Target, the rhodanese-like protein of Crocosphaera watsonii: MNQFQSPPVISVEELGIRLDQDPDGLQLIDVREPQEVEIAYIEGFEVLSLSKFEQWSREIAQNFDPHKETLVLCHHGMRSEQMCLWLLNNGFTNVKNITGGIAAYSAKVDRRIPQY

Starting antibody Fv, numbered sequentially along each chain: VH: DVQLQESGPSLVKPSQTLSLTCSVTGDSITNNQWSWIRKFPGNRLEYMGFVSRFGTPYYNPSLKSRISITRDTSKNQYYLDLNSVTTEDTATYYCANRELRYWGQGTLVTVSA VL: DIVLTQSPATLSVTPGNSVSLSCRASQSLNQRLHWYQQKSHESPRLLIKYEDELVSGIPSRFSGSGSGTDFTLSINSVETEDFGMYFCQQDLRLLRTFGGGTKLEIK

Structure prediction before any mutation:
């Protein structure tokens, strides 16, 4: 247990394109805390707050297909990176980190989403 | 064609639990987030909350101690429970999707002794 | 909570004339302001999303405009089918809120 790899990534610009085309083809996870989600959110993301990891992690295979494309969001891309690595180690085969998180998405793709 | 239909009692006594069902056709409830909204006499609308595709609820803070929104994916239904009702909870209750694009027809629930 | 204040409460108009309905927000909404129509005994119907985007299937006589806190729904040449209640709604925050409504009625 000595080496970490970065997960695959997706840019916020490509995320915007994918959400506009076919969001039902994606599993969309937001790992931010509830207070952050009340301030700013992207429609279609399932909120799986890291503070509640022990609760939802036991049921994740019941609610998500581990082989369907899964995109993970946080505020700036750091928490979601760690979650992507966990998912890859726990049976998920198609996971990408959203680079720059909702902050980058708000700034570059959809300015209707508040900054915070 | 997504269609939503509310069902449940039209009369509830004070202090009881108001329980409503929303039946969804034309889409699986696992593909969206689903909301409850109510309209009071005098035309004021209040967003009550939603349940996520994962079954995780969000509740209007003003209702948080009394409200529960749940679902049953095998029946393609989601539910509203509002505890300890008073006459101030008399309203027309609507189910709707996350974007508030598709609405049920609404059901009037009267809270009266 | 984000408070939306609609005015006037009631607006009387002769069919064929044009009207404007006002919605004012307690804070800037980043265009996340939507307009609904509700006729008697019907559910709300989305007309305009994101301040000024006309929803597919809604007649072009409906339009929206605004700034960060002041929003207007305009109906050019009101038709008899347009009478009813109109609500603005915001979704900037997860807690959606609605305006108090404007009743559009025949003069």
């Amino acid at each position: 247990m000595n080496q970490f790899q970065s997960p695959p990534v997706i840019s916020v610009e490509e995320l915007g394109i994918r959400l506009d085309q076919d969001p039902d083809g994606l599993q969309l996870i937001d790992v931010r805390e509830p207070q952050e989600v009340e301030i700013a959110y992207i429609e279609g993301f399932e909120v799986l707050s890291l503070s509640k990891f022990e609760q939802w992690s036991r049921e994740i295979a019941q609610n998500f297909d581990p082989h369907k494309e899964t995109l993970v969001l946080c505020h700036h891309g750091m928490r979601s990176e760690q979650m992507c690595l966990w998912l890859l180690n726990n049976g998920f085969t198609n996971v990408k980190n959203i680079t720059g998180g909702i902050a980058a998405y708000s700034a570059k793709v959809d300015r209707r989403i508040p900054q915070y | 064609d997504v269609q939503l239909q509310e069902s449940g009692p039209s009369l509830v006594k004070p202090s009881q639990t108001l329980s409503l069902t929303c039946s969804v056709t034309g889409d699986s409830i696992t593909n969206n987030q689903w909301s409850w909204i109510r309209k009071f006499p005098g035309n004021r609308l209040e967003y009550m909350g939603f349940v996520s595709r994962f079954g995780t609820p969000y509740y209007n803070p003003s209702l948080k101690s009394r409200i529960s929104i749940t679902r049953d994916t095998s029946k393609n239904q989601y539910y509203l429970d509002l505890n300890s009702v008073t006459t101030e909870d008399t309203a027309t209750y609507y189910c709707a999707n996350r974007e508030l694009r598709y609405w049920g027809q609404g059901t009037l629930v009267t809270v009266s002794a | 909570d984000i408070v939306l204040t609609q005015s006037p409460a009631t607006l009387s108009v002769t069919p064929g004339n044009s009207v404007s309905l006002s919605c004012r927000a307690s804070q800037s909404l980043n265009q996340r302001l939507h307009w609904y129509q509700q006729k008697s005994h019907e559910s709300p119907r989305l007309l305009i999303k994101y301040e000024d985007e006309l929803v597919s299937g809604i007649p072009s006589r409906f339009s929206g405009s605004g700034s960060g806190t002041d929003f207007t729904l305009s109906i050019n040449s009101v038709e008899t089918e347009d009478f009813g209640m109109y609500f603005c709604q915001q979704d900037l925050r997860l807690l959606r809120t609605f305006g108090g409504g404007t009743k559009l009625e025949i003069k």

All structures and binding changes described here were computed, not measured.

## Mutant 1

In the light-chain p.Arg32Lys mutant, the predicted interaction with the target was weakened. Arg32, in CDR-L1, had packed against target Arg112 and hydrogen-bonded to target Tyr41. Lysine kept the packing but lost the bond, while heavy-chain Phe54 gained contact with target Trp56. Charge alone apparently could not replace arginine's longer reach and broad guanidinium group.

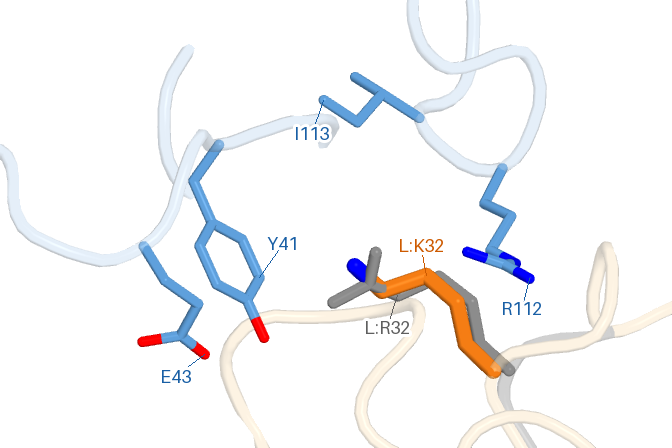
Light-chain p.Arg32Lys (old side chain gray, new orange) beside target Tyr41, Glu43, Arg112 and Ile113 (blue). Throughout, dashed lines are the polar contacts of just the one model drawn; only those that persist from model to model count as bonds in the text.

## Mutant 2

Combining heavy-chain p.Arg98Asn with light-chain p.Arg93His brought a steep decline in predicted binding, and no reliable complex emerged. Arg98 (CDR-H3) had formed a salt bridge with target Glu43, and Arg93 (CDR-L3) had rested on target Ile39. Short, neutral asparagine cannot supply that bridge, a plausible cause, although the edits were not separated.

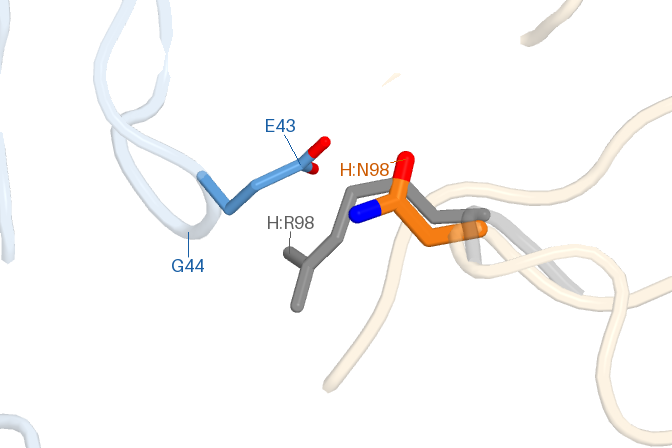
Heavy-chain p.Arg98Asn, overlaid on the incumbent's pose, with target Glu43 and Gly44.

## Mutant 3

Introducing heavy-chain p.Phe54Met increased the predicted affinity. Phe54 (CDR-H2) had contacted target Glu46, Leu48, Asn63 and Phe64, with a backbone hydrogen bond to Glu46. Methionine retained only the packing on Glu46 and Phe64, and heavy-chain Asp27 approached the like-charged target Asp24. These contacts did not explain the gain, though a flexible hydrophobic chain may fit more easily than a ring. The edit was carried forward.

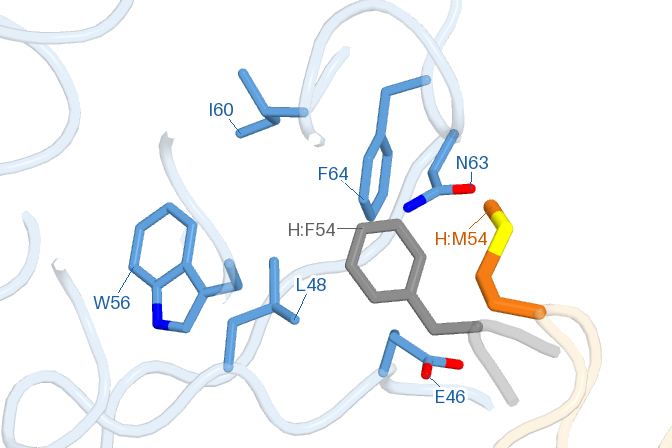
Heavy-chain p.Phe54Met with target Glu46, Leu48, Asn63 and Phe64.

## Mutant 4

Carrying light-chain p.Glu53Leu/p.Leu94Lys, the binder formed a weaker modelled interaction than the incumbent. Leu53 (CDR-L2) only grazed target Arg112, with which glutamate had formed a salt bridge. Lys94 (CDR-L3) still packed on target Val37 and Tyr41, but light-chain Arg96 lost its hydrogen bond to that tyrosine. The missing bridge or the new charge beside nonpolar groups could have been responsible.

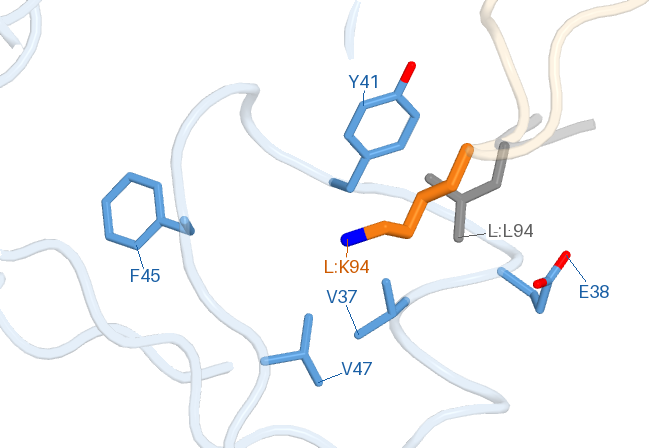
Light-chain p.Leu94Lys with target Val37, Glu38 and Tyr41.

## Mutant 5

Together, heavy-chain p.Arg53Lys and light-chain p.Arg32Glu sharply decreased the predicted affinity, leaving the binding geometry uncertain. Arg53 (CDR-H2) had only brushed target Pro23, Asp24 and Glu46, whereas Arg32 had packed on target Arg112. Although glutamate might seem a natural partner for Arg112, the charge reversal was the more drastic edit and the likelier cause.

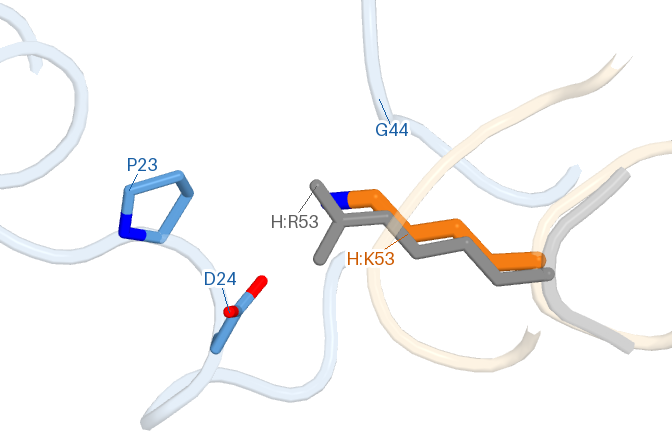
Heavy-chain p.Arg53Lys, overlaid on the incumbent's pose, with target Pro23, Asp24 and Gly44.

## Mutant 6

With heavy-chain p.Asn31Lys and light-chain p.Asp91Trp/p.Arg93Met, predicted engagement with the target faded markedly, and the binder could not be placed with confidence. Asn31 (CDR-H1) had packed on target Asp24, Asp91 (CDR-L3) had made a backbone hydrogen bond to target Tyr41, and Arg93 had made only marginal contact. Bulky tryptophan may have crowded the loop against Tyr41, but its effect was not isolated.

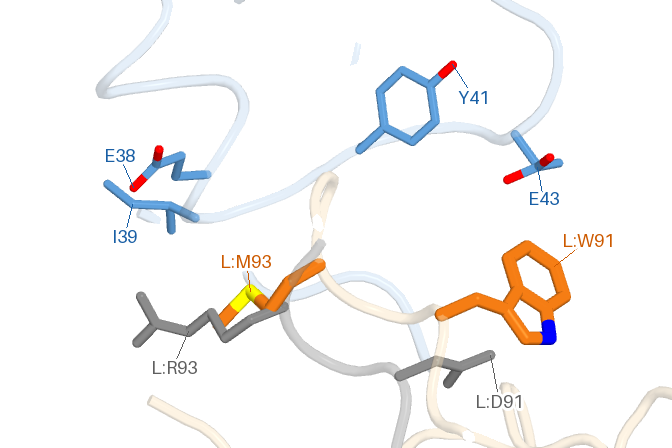
Light-chain p.Asp91Trp/p.Arg93Met with target Glu38, Ile39, Tyr41 and Glu43.

## Mutant 7

In the heavy-chain p.Gln33Phe mutant, the computed interaction was strengthened. Gln33 (CDR-H1) had scarcely reached target Glu43 and Gly44, whereas phenylalanine packed on Gly44. Glycine leaves its backbone exposed, which probably gave the flat ring a surface to cover. Light-chain Leu94 also gained contact with target Glu38, and the unfavorable approach of heavy-chain Asp27 to target Asp24 disappeared. This mutant became the incumbent.

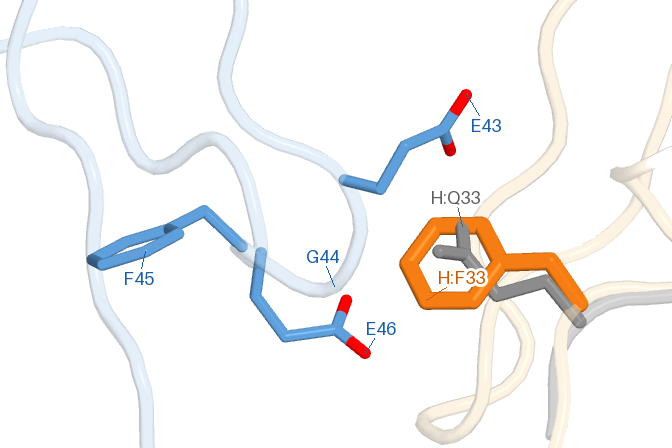
Heavy-chain p.Gln33Phe with target Glu43, Gly44, Phe45 and Glu46.

## Mutant 8

Heavy-chain p.Arg53Tyr produced a large decline in predicted binding, with no dependable pose. In the new incumbent, Arg53 had formed a salt bridge with target Asp24, a hydrogen bond to the backbone of target Pro23, and another from its own backbone to target Glu46. A rigid, neutral ring presumably suited this acidic region less than a long, positive side chain.

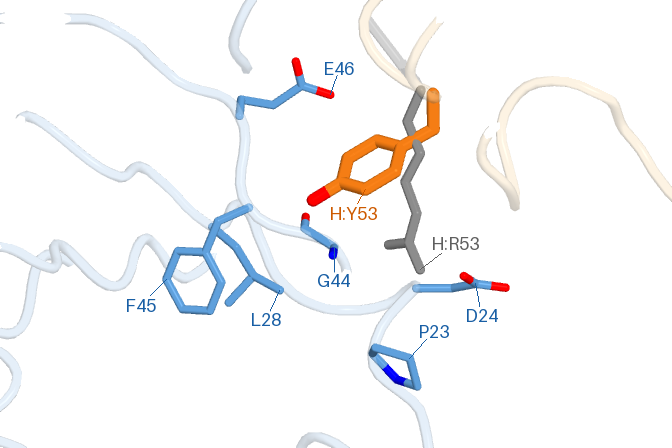
Heavy-chain p.Arg53Tyr, overlaid on the incumbent's pose, with target Pro23, Asp24 and Glu46.

## Mutant 9

Introducing heavy-chain p.Arg53Gly/p.Tyr58Gln and light-chain p.Arg32Met greatly decreased the predicted affinity, and the complex was poorly defined. Glycine removed the side chain that had reached target Pro23 and Asp24. Tyr58 (CDR-H2) had packed against and hydrogen-bonded to target Glu38, and Arg32 had lain against target Arg112. The loss could not be apportioned among these sites.

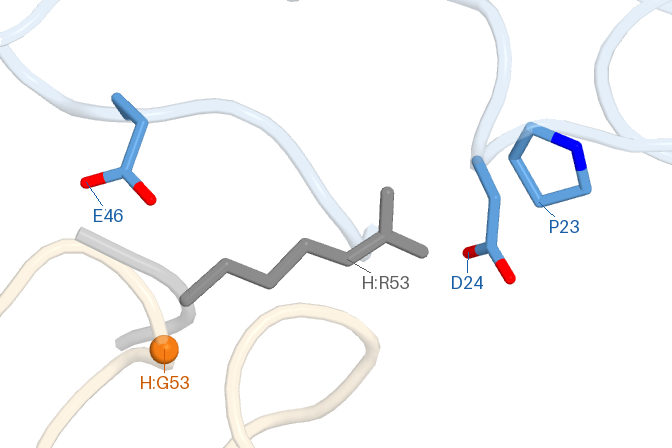
Heavy-chain p.Arg53Gly, overlaid on the incumbent's pose, with target Pro23, Asp24 and Glu46.

## Mutant 10

Carrying light-chain p.Leu94Gly, the binder was predicted to interact far more weakly than the incumbent, and its position was unresolved. Leu94 had packed on target Glu38 and Tyr41. Glycine offers no side chain for that surface and may also have loosened CDR-L3, suggesting that this position needed nonpolar bulk.

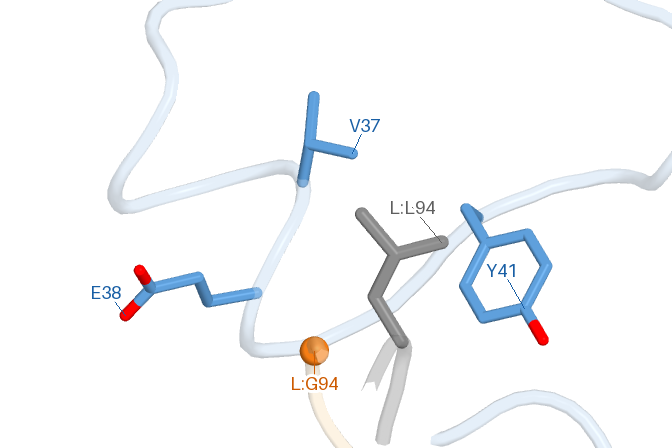
Light-chain p.Leu94Gly with target Val37, Glu38 and Tyr41.

## Mutant 11

The combination of heavy-chain p.Phe33Gln and light-chain p.Gln31Tyr/p.Leu95Tyr lowered the computed affinity substantially, yielding no trustworthy arrangement. The reversion removed the ring from target Gly44. Gln31 (CDR-L1) had packed on target Arg112, while Leu95 (CDR-L3) had hardly touched target Glu38. Because earlier designs had docked with Gln33, one or both bulky tyrosines probably contributed.

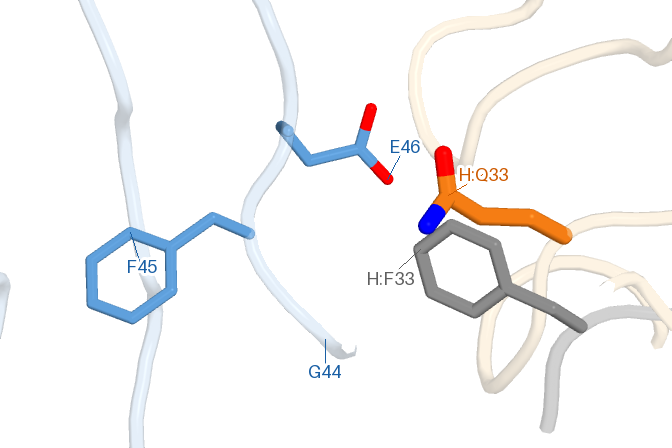
Heavy-chain p.Phe33Gln with target Gly44, Phe45 and Glu46.

## Mutant 12

The heavy-chain p.Arg53Asn mutant's predicted engagement fell steeply, without a well-defined complex. Asparagine can donate hydrogen bonds, but it lacks the length and charge with which arginine had reached target Pro23 and Asp24. As with tyrosine, polarity alone seemed insufficient.

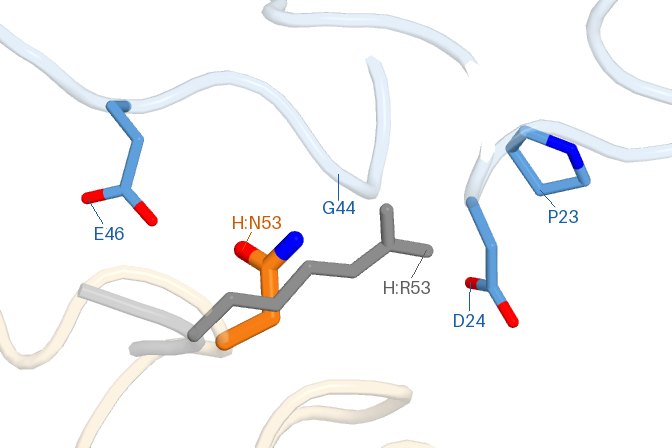
Heavy-chain p.Arg53Asn, overlaid on the incumbent's pose, with target Pro23, Asp24, Gly44 and Glu46.

## Mutant 13

In the mutant combining heavy-chain p.Arg53Lys and light-chain p.Leu94Ile, the predicted interaction was essentially preserved. Lys53 kept the salt bridge to target Asp24 and the backbone bond to target Glu46, but not the bond to target Pro23. Ile94 packed on target Glu38 and Tyr41 as leucine had, while light-chain Arg96 lost its hydrogen bond to Tyr41. Both positions apparently tolerated similar chemistry, which further implicated the light-chain edit in mutant 5. The incumbent was retained.

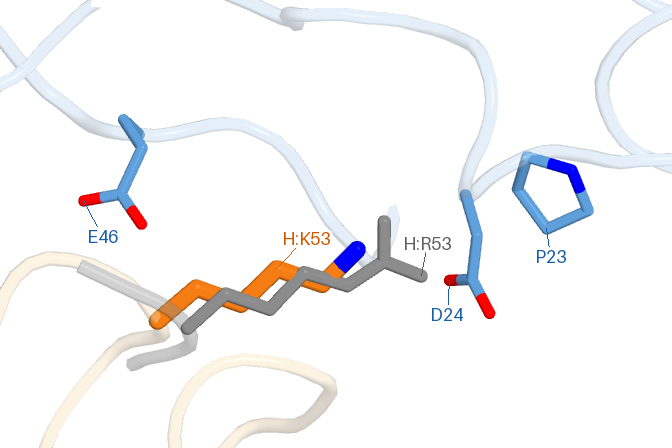
Heavy-chain p.Arg53Lys with target Pro23, Asp24 and Glu46.

## Mutant 14

Heavy-chain p.Met54Lys with light-chain p.Glu53Tyr/p.Arg93Gly gave a severe decline in modelled binding and no credible pose. In the incumbent, Met54 had packed on target Glu46, Asn63 and Phe64, Glu53 had paired with target Arg112, and Arg93 had packed on target Ile39 and hydrogen-bonded to its backbone. A charge beside Phe64, a broken salt bridge or a more flexible CDR-L3 could each have contributed.

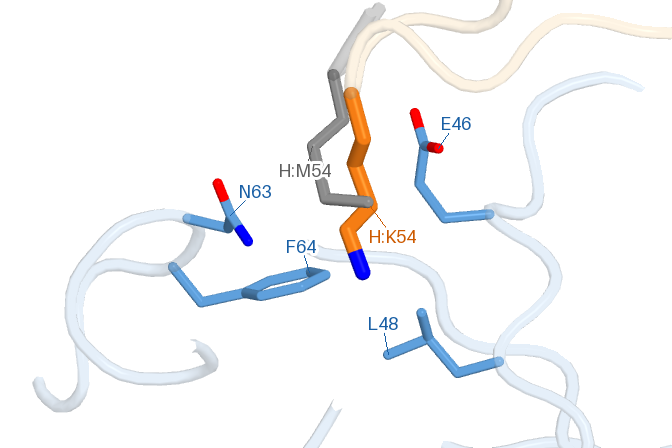
Heavy-chain p.Met54Lys, overlaid on the incumbent's pose, with target Glu46, Leu48, Asn63 and Phe64.

## Mutant 15

Introducing heavy-chain p.Asn31Arg/p.Glu99Lys and light-chain p.Leu94Ile increased the predicted affinity. Arg31 packed on target Asp24 as asparagine had, residue 99 (CDR-H3) made no lasting contact before or after, and Ile94 kept target Tyr41 but left Glu38.

Elsewhere, heavy-chain Arg53 lost its salt bridge to target Asp24. In the light chain, Gln31 gained a hydrogen bond to target Arg112, Arg96 lost its bond to target Tyr41, and Asp91 no longer lay near the like-charged target Glu43. Added positive charge plausibly complemented the acidic surface, although no edit could be credited alone. All three were carried forward.

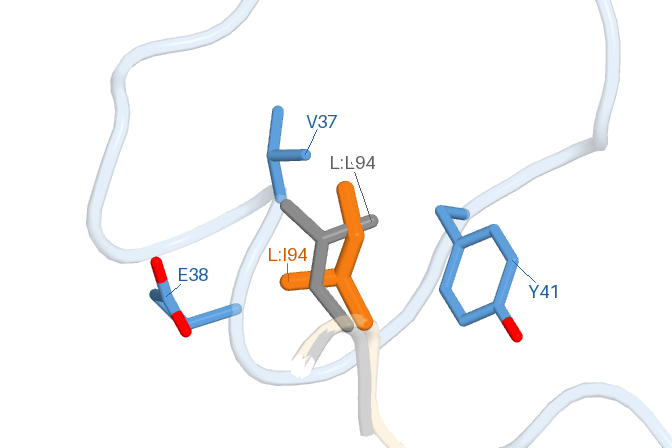
Light-chain p.Leu94Ile with target Val37, Glu38 and Tyr41.

## Mutant 16

Carrying heavy-chain p.Ser52Thr and light-chain p.Glu51Val, the binder formed a stronger predicted interaction than the incumbent. Thr52 (CDR-H2) kept serine's hydrogen bond to target Glu46 and added packing, presumably through its methyl group. Neither residue at light-chain position 51 (CDR-L2) made persistent contact, and light-chain Gln31 lost its bond to target Arg112. Closer packing or reduced negative charge might have explained the gain. Both edits were kept.

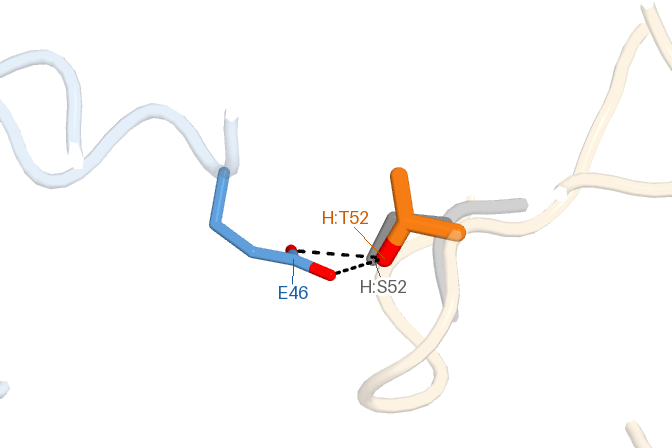
Heavy-chain p.Ser52Thr with target Glu46.

## Final design and target preferences

Mutant 16 was the best design overall, with a confidently modelled interface and much stronger predicted binding than the starting Fv. It carried heavy-chain p.Asn31Arg/p.Gln33Phe/p.Ser52Thr/p.Phe54Met/p.Glu99Lys and light-chain p.Glu51Val/p.Leu94Ile.

Final sequence: VH: DVQLQESGPSLVKPSQTLSLTCSVTGDSITRNFWSWIRKFPGNRLEYMGFVTRMGTPYYNPSLKSRISITRDTSKNQYYLDLNSVTTEDTATYYCANRKLRYWGQGTLVTVSA VL: DIVLTQSPATLSVTPGNSVSLSCRASQSLNQRLHWYQQKSHESPRLLIKYVDELVSGIPSRFSGSGSGTDFTLSINSVETEDFGMYFCQQDLRILRTFGGGTKLEIK

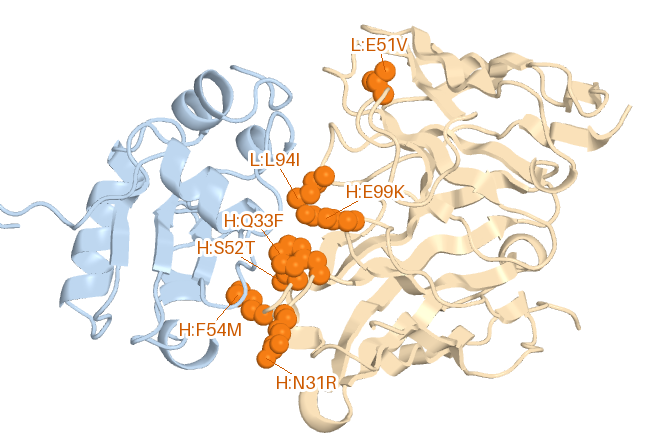
The final complex, with the target pale blue, the binder pale orange and side chains differing from the start as orange spheres.

The predictions favored basic residues facing the target's acidic groups. In the final model, heavy-chain Arg31 paired with target Asp24, heavy-chain Arg98 and light-chain Arg96 with target Glu43, and light-chain Arg32 with target Asp110. Heavy-chain position 53, finally hydrogen-bonded to target Gly44 and Glu46, appeared to need arginine or lysine. Target Arg112 called for the opposite charge, supplied by light-chain Glu53, with light-chain Asn30, Gln31, Arg32 and Tyr50 packed around it.

The favored heavy chain also placed an aromatic ring at position 33 over target Gly44, a small hydroxyl side chain at 52 against target Glu46, and methionine at 54 against target Phe64. In the light chain, leucine or isoleucine at 94 and the backbone of Asp91 held target Tyr41, while Leu92 covered target Pro114.

The clearest edits to avoid were neutral residues at heavy-chain 53, glycine at light-chain 94 and even lysine at light-chain 32. Less certainly, because they were tested only in combination, the predictions disfavored breaking the salt bridges to target Glu43 or Arg112, placing charges at the hydrophobic contacts, and adding large aromatics at light-chain 31, 91 or 95.